# An antibody Fv against mouse Stard4

The target is mouse StAR-related lipid transfer protein 4 (Stard4): ASISTKLQNTLIQYHSIKEDEWRVAKKVKDVTVWRKPSEEFNGYLYKAQGVMDDVVNNVIDHIRPGPWRLDWDRLMTSLDVLEHFEENCCVMRYTTAGQLLNIISPREFVDFSYTVGYEEGLLSCGVSVEWSETRPEFVRGYNHPCGWFCVPLKDSPSQSLLTGYIQTDLRGMIPQSAVDTAMASTLANFYSDLRKGLR

The starting Fv is: VH: QVQLQESGPGLVKPSQTLSLTCTVSGYSISSGYYWGWIRQHPGKGLEWIGSIYHSGSTYYNPSLKSLVTISADTSKNQFSLKLSSVTAADTAVYYCAREVDYWDSEGYMDVWGQGTTVTVSS VL: DIQMTQSPSSVSASVGDRVTITCKASQGINSYLAWYQQKPGKAPEPLIYAASYLQSGVPSRFSGSGSGTDFTLTISSLQPEDFATYYCQQSYSTPYTFGQGTKLEIK

Modelled complex:
């Protein structure tokens, strides 16, 4: 209860950060990615926003831990639910593909995931948790509080507005310029890949 | 190895519709990437016209207003450009290209066709 | 739209020379900058993506650097096959835009 409440409140705080604190990092194909320095680690908190041509429940069902995520997310290579607490929360372990000619080698993450109502829509959020089991083929990364807000578009009930907040410590020995390039591009491509998967 | 080849008429009269097709070999357009059209004007350089994802999602240069339509035919492994109401200003070499769409090299054209010259003249 | 301005417009150089071409964006584009080489009568060919990463098969004498608004393409020792026109292109925002080109000529 306390981790989920703290996580939810943190994401709502991020969603209230004023526009002038953000700097645009990438703006392509009806997706805008911004960033600002993270208060959690030496890196950036990223914000992404774009319209999805689907209703909130289906968009979030494709993002949250579930059977559809690996069908569309080309970056995610595996997803295991390690502990299931309730329908809306779990601990999951997932892995990612290498990026930038494997300058960013495959990562694994162990995250607490929590999905809850937000205004007329949903918030699906997460944060990495301690997990002692490691695997030598992956570098264990860390997601600081992150999540996706999805609300219906006013006057367009078949569409929704998807806003994400991501701050990932990839760990390991990676040039910062490679991290910065990969993070904004990955967020823009997340939207492209998700749009493909919502069919 | 991926290859792109433009085809279509090289001479188009003013006010007509320019229609070009790009045939892709060595890669299925339904397997990913965006597929784009770029033109090169004499003396003005390169201009991105627009891009399509195989499912039909399109993104156009706003400077071409509503004159451009890009479409894909996955059964033929082709994508096409239509530019309506052409004028002499549309005279250019037209290229099709594969646009990288995710994390490794997002947003640049990693494979280009040979180009086809289109002249708009009465 | 983001305007990309290259300089110089043309350069005359000899085989073996070190050549530097610059590209300036009208606003910050982080590192979302590509370079292309175009030989006469041919399509552009990719050289560099993300400001500094060489496309597969591109010789190591090519290098790119920069971020924000100011970018450079460097050829460390010019070869006969390098005489061409070079274009930069930003992928920071759509519409994608290109520089006007820099023509590299044999002296």

Binder residues carry the prefix HC (heavy chain) or LC (light chain), and residues without a prefix belong to the target. Numbering is sequential along each chain shown, not an antibody scheme.

The site includes a lysine-rich strand and loop (A25 to D30), a helix bearing T181, N189, D193 and K196, and loops presenting R74, L75, Q99 and L100. At the start, CDR-L3 pairs with the backbone of K27, HC E99 forms a salt bridge with K29, and HC D101 forms another with R74.

All structures and outcomes here come from a predictive model, so real binding may differ. Each candidate is made from, and compared with, the best design so far, called the template.

## The CDR-H3 loop

Problem 1. Does HC W103Y + HC D104W make this binder stickier to the target?

Solution. No, it is predicted to be about equally sticky. HC W103 rests against R74, L75, A97 and Q99, whereas the smaller tyrosine keeps only L75 and adds a hydrogen bond from its backbone to N189. HC W104 trades the aspartate's hydrogen bond to the L100 backbone for packing against L100 and T181. The gains and losses may cancel, and the template stays.

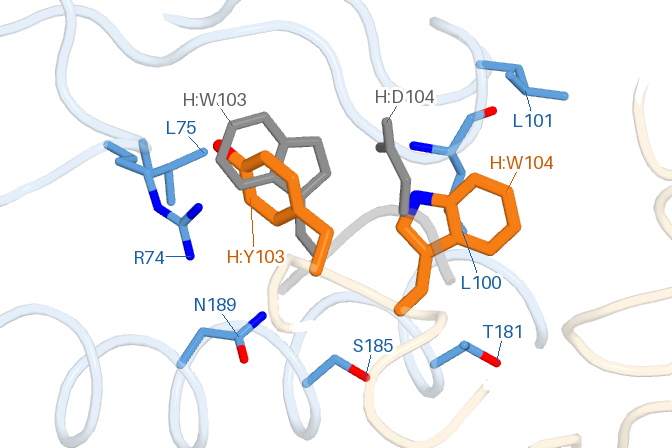
HC W103Y + HC D104W near R74, L75, L100 and T181, with old side chains gray, new ones orange and target residues blue. The close-ups each come from a single predicted structure, whose polar contacts are dashed; the discussion ignores those that don't recur across predictions.

Problem 2. Would HC W103F help or hurt the interaction with the target?

Solution. It is predicted to help. Phenylalanine keeps L75 and Q99, gives up R74 and A97, and meets N189 on the helix. This substitution stands alone, so the gain belongs to it, perhaps because a single ring fits between loops and helix more easily than the bulky indole. This candidate becomes the template.

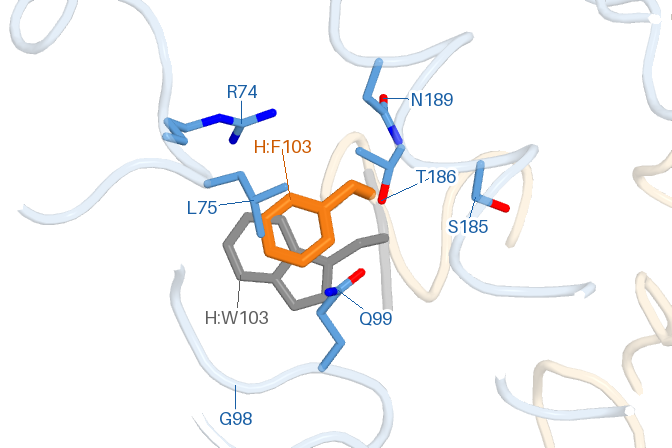
HC W103F among R74, L75, Q99 and N189.

Problem 3. Is HC F103Y + HC D104L an upgrade?

Solution. No, the model makes it a probable downgrade. Tyrosine retains L75 and Q99 but not N189. Leucine touches L100 and T181, yet its hydrocarbon side chain cannot replace the aspartate's hydrogen bond to the L100 backbone. A salt bridge from HC E106 to K29 also disappears. These polar losses may outweigh a new hydrogen bond from HC Y102 to the R74 backbone. Neither substitution is kept.

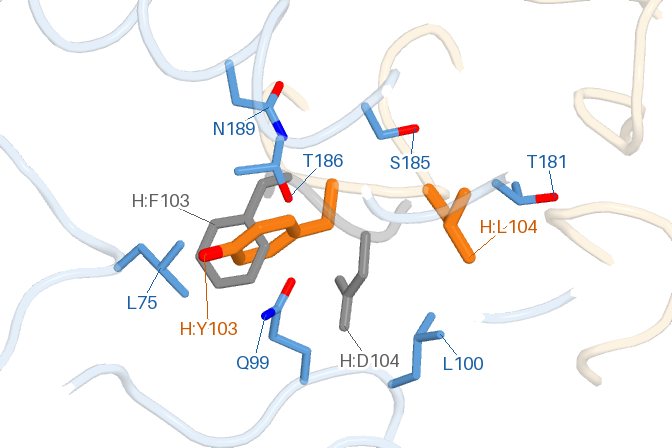
HC F103Y + HC D104L beside L75, Q99, L100 and T181.

## CDR-H3 and the neighboring light-chain loops

Problem 4. Say what HC F103Q + LC N30W does to the interaction with the target.

Solution. It probably loosens the modelled interaction. Glutamine keeps Q99 and bonds to N189 through its backbone, but leaves the hydrophobic L75. LC W30 exchanges a hydrogen bond to the A25 backbone for packing on A25, R35 and D180, while HC D104 loses its hydrogen bond to L100. Removing the ring from L75 is a plausible cost, though either substitution could be responsible. The template is unchanged.

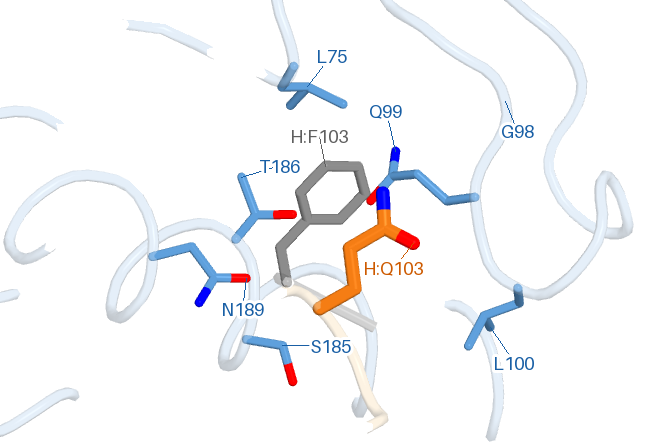
HC F103Q with L75, Q99, L100 and N189.

Problem 5. How would HC F103Y + LC N30H + LC S31N change the binder's engagement with the target?

Solution. It greatly weakens predicted engagement. In the template, HC F103 lies against L75, Q99 and N189, LC N30 bonds to the A25 backbone, and LC S31 grazes T181. The model cannot place the candidate reliably, so there are no new contacts to explain the result. All three substitutions are dropped.

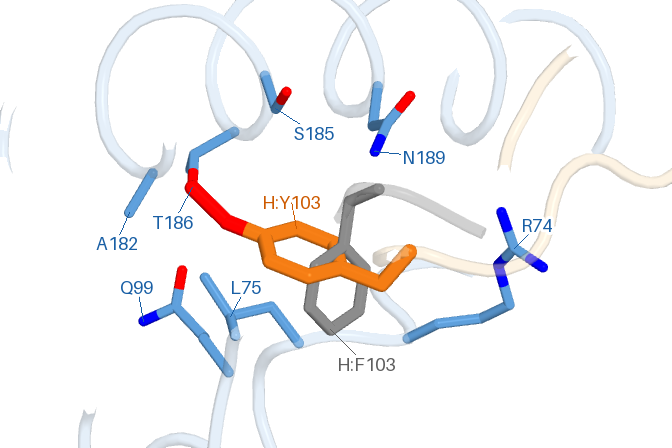
HC F103Y near R74, L75, Q99 and N189.

Problem 6. Does HC Y102S + HC F103Y make this binder stickier?

Solution. Yes, much stickier in the prediction. HC Y102 only brushes R74 and N189, whereas the serine's backbone hydrogen-bonds to N189. HC Y103 packs against R74, L75, A97 and Q99, bonds through its hydroxyl to the G98 backbone, and bonds through its own backbone to N189. HC Y34 also gains a hydrogen bond to S192.

Earlier candidates with HC Y103 all retain HC Y102 and bring no gain, which suggests that removing the bulky neighbor lets this ring settle. Both substitutions enter the template.

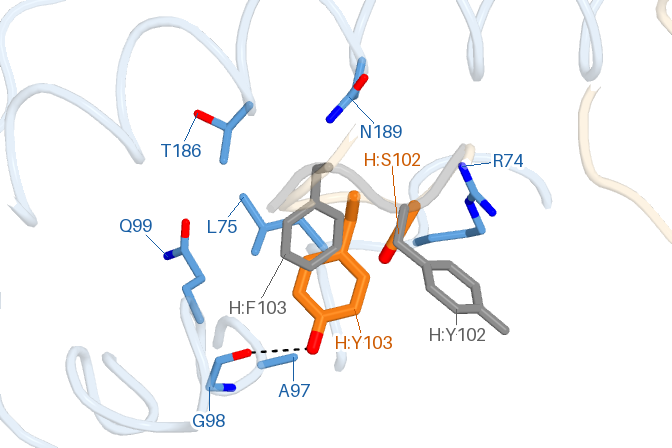
HC Y102S + HC F103Y among R74, L75, A97, G98, Q99 and N189.

Problem 7. Would HC S102Y + LC N30Y + LC A50K help or hurt?

Solution. It is expected to hurt badly. The template has HC S102 bonded to N189, LC N30 bonded to the A25 backbone, and LC A50 just reaching T181. The candidate's placement is too uncertain to read contacts from. Crowding by three larger side chains is possible but remains a guess, and the template stands.

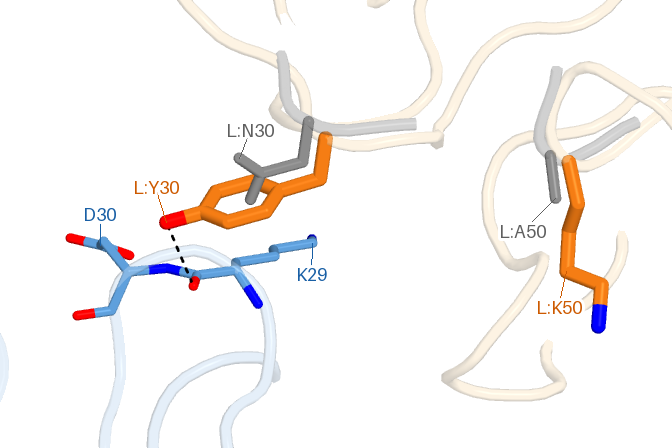
LC N30Y + LC A50K with K29 and D30, showing the template laid onto the candidate's pose.

## CDR-H3 with CDR-H2 and CDR-L3

Problem 8. Is HC S57D + HC S102Y + LC S93D an upgrade?

Solution. No, it is a large predicted downgrade. HC D57 reaches K196, where serine has no stable partner, and LC D93 keeps the contact with K27. HC Y102 packs on R74, T186, N189 and D193 and hydrogen-bonds to D193, but its backbone bond moves from N189 to S185. Meanwhile, HC Y34 loses K29, S192 and K196. Accommodating the ring may come at the expense of CDR-H1, so a well-connected residue need not mean a better interface. Nothing is carried forward.

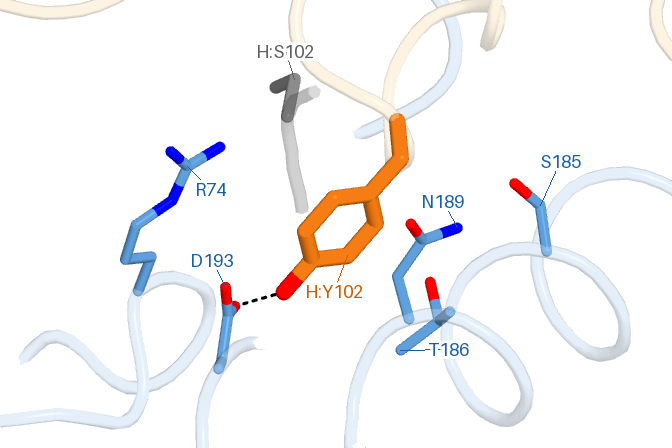
HC S102Y beside R74, S185, T186, N189 and D193.

Problem 9. Say what HC S57E + HC S102Y + LC S93E does to the interaction.

Solution. It loosens the computed interaction considerably. Although acids should suit this basic surface, HC E57 merely skims S192, R195, K196 and R199, and LC E93 rests on K27 as serine does. HC Y102 hardly reaches N189, and both it and HC Y103 lack the template's backbone bonds to that residue. A disturbed CDR-H3 seems the likelier cause, but the glutamates are not tested separately. The template stays.

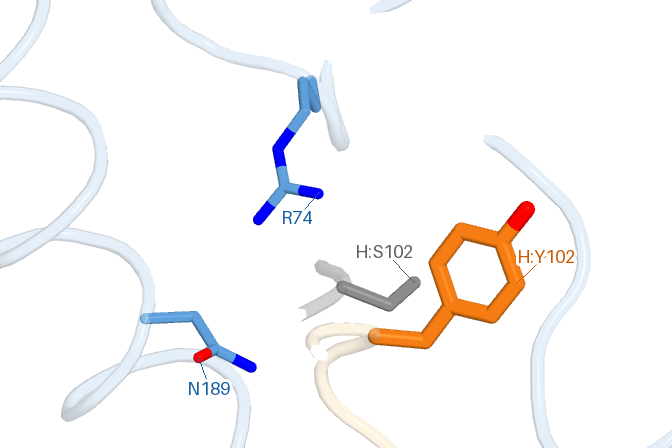
HC S102Y with R74 and N189.

Problem 10. How would HC D101E + HC S102Y change engagement with the target?

Solution. It sharply weakens modelled engagement. HC E101 preserves the salt bridges to R74 and K196, remains near the like-charged D193, and gains a backbone bond to N189. HC Y102 replaces the serine's backbone bond with packing on R74, L75 and N189, while HC Y103 loses R74 and its own bond to N189. The adjacent rings may be competing for one surface. The candidate is set aside.

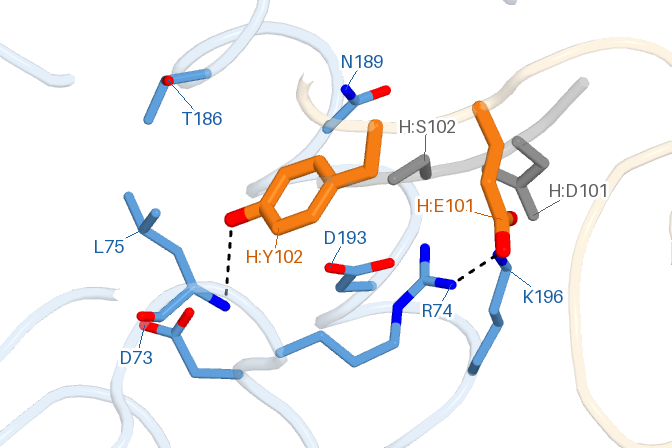
HC D101E + HC S102Y near R74, L75, N189, D193 and K196.

Problem 11. Does HC S102Y + HC Y103L + HC D104W make this binder stickier?

Solution. No, it is predicted to be far less sticky. HC Y102 loses the backbone bond to N189 and makes only glancing contact. HC L103 touches Q99 and N189 but gives up R74, L75, A97 and the tyrosine's hydrogen bonds. HC W104 bonds to Q99 instead of the L100 backbone and spreads over L100, I104, A178, T181 and A182. That broad packing apparently cannot repay the losses, and the template is retained.

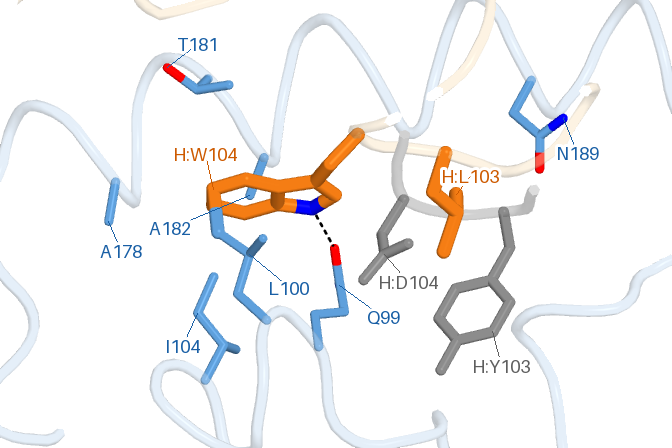
HC Y103L + HC D104W among Q99, L100, I104, T181 and N189.

## The loops around the target helix

Problem 12. Would HC S102E + HC S105V + LC Y92W help or hurt?

Solution. It helps slightly in the model. LC Y92 lies along V24 to K26 and pairs with the K27 backbone. Tryptophan instead bonds to the A25 backbone and spans from K26 to T181 and A184, linking strand and helix. HC E102 gives up the N189 bond and only grazes R74, while HC V105 has no lasting contact where serine brushes N189. HC Y103 loses A97 and G98 but gains a hydrogen bond to D193.

The indole's reach may explain the gain, though it is not isolated. All three substitutions join the template.

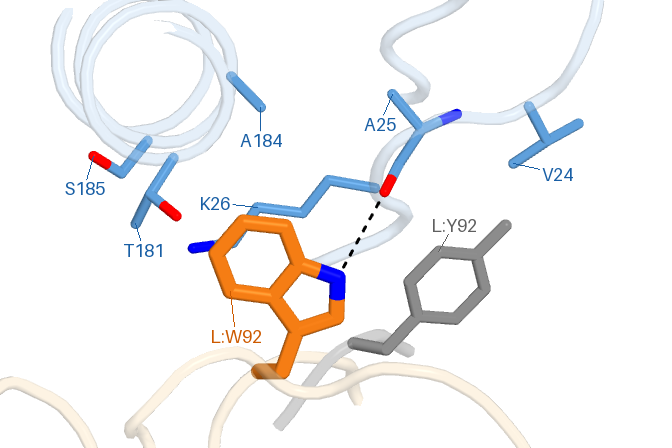
LC Y92W with A25, K26, T181 and A184.

Problem 13. Is HC E102Y + HC V105A + LC W92Y an upgrade?

Solution. No, the prediction is a steep downgrade. The binder shifts, and LC Y92 returns to the strand, leaving T181 and A184. LC N30 likewise moves its hydrogen bond from T181 to the A25 backbone. HC Y102 presses on R74, which glutamate only grazes, while HC Y103 loses R74 and D193. HC A105, like valine, has no steady partner. Both a reduced hold on the helix and competition for R74 may contribute. The template stays.

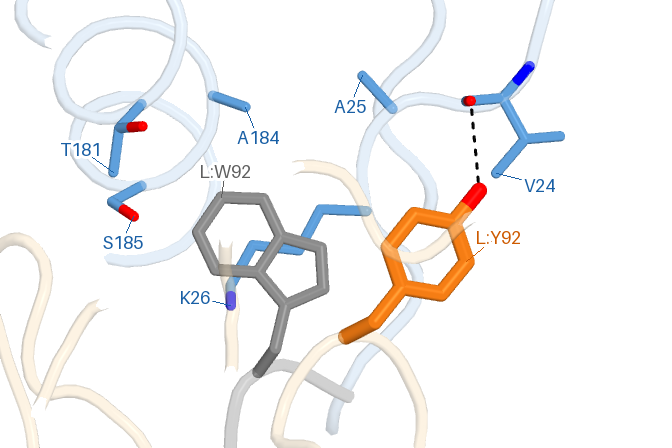
LC W92Y with V24, A25, K26, T181 and A184.

Problem 14. Say what HC S57N + HC V105I + LC N30Y does to the interaction.

Solution. It tightens the predicted interaction slightly. LC Y30 gives up a hydrogen bond to T181 but lies across both D180 and T181. HC N57, much like serine, only skirts R195, K196 and R199, and HC I105 still makes no steady contact. HC Y59 loses a hydrogen bond to R195. Wider coverage of the helix may account for the small gain, but no single substitution can claim it. All three are kept.

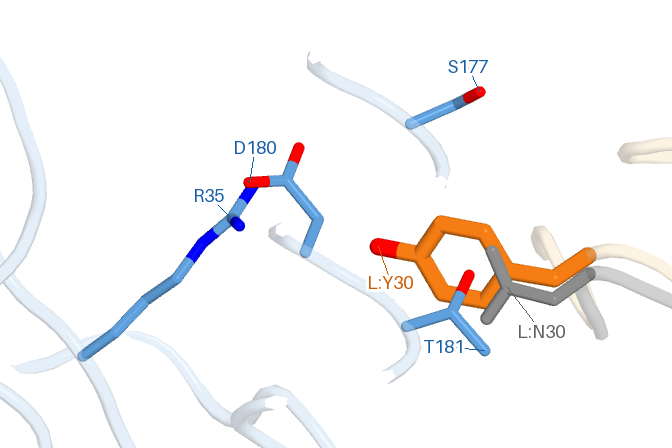
LC N30Y near R35, S177, D180 and T181.

## The whole interface

Candidate 14 is the best design overall: VH: QVQLQESGPGLVKPSQTLSLTCTVSGYSISSGYYWGWIRQHPGKGLEWIGSIYHSGNTYYNPSLKSLVTISADTSKNQFSLKLSSVTAADTAVYYCAREVDEYDIEGYMDVWGQGTTVTVSS VL: DIQMTQSPSSVSASVGDRVTITCKASQGIYSYLAWYQQKPGKAPEPLIYAASYLQSGVPSRFSGSGSGTDFTLTISSLQPEDFATYYCQQSWSTPYTFGQGTKLEIK

It carries HC S57N + HC Y102E + HC W103Y + HC S105I + LC N30Y + LC Y92W. It is predicted to bind far better than the starting Fv, and its interface is modelled with confidence.

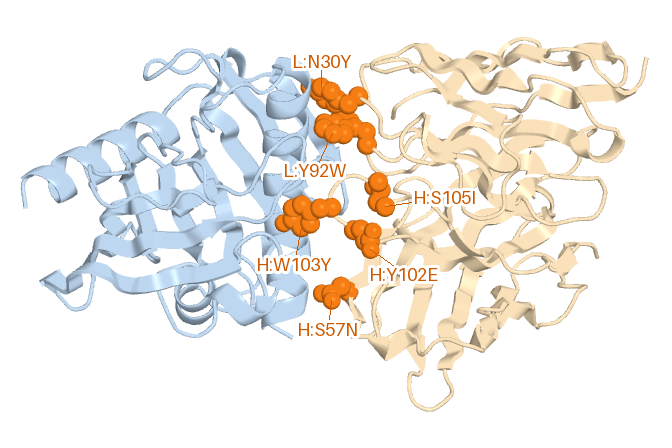
The final complex, with the target pale blue, the binder pale orange and side chains that differ from the start as orange spheres.

The predictions favor acidic CDR-H3 residues facing the target's basic ones: HC E99 with K29, HC D101 with R74 and K196, and HC E106 with K26. The best design also keeps HC D104 bonded to the L100 backbone, LC T94 paired with the K27 backbone, and HC Y34, HC Y53, HC Y59 and LC Y96 around K29 and K196. Most of these positions are never varied, so their value is inferred from contacts.

At HC 103, the predictions favor a single aromatic ring against L75, best seen as tyrosine with serine or glutamate at HC 102. More tentatively, they favor aromatic residues that reach the helix around T181, namely LC W92 and LC Y30.

Above all, they argue against restoring tyrosine at HC 102, since every candidate that does so fares far worse, albeit always alongside other substitutions. They also show no benefit in candidates with glutamine or leucine at HC 103, a large hydrophobic residue at HC 104, or added acids at HC 57 and LC 93.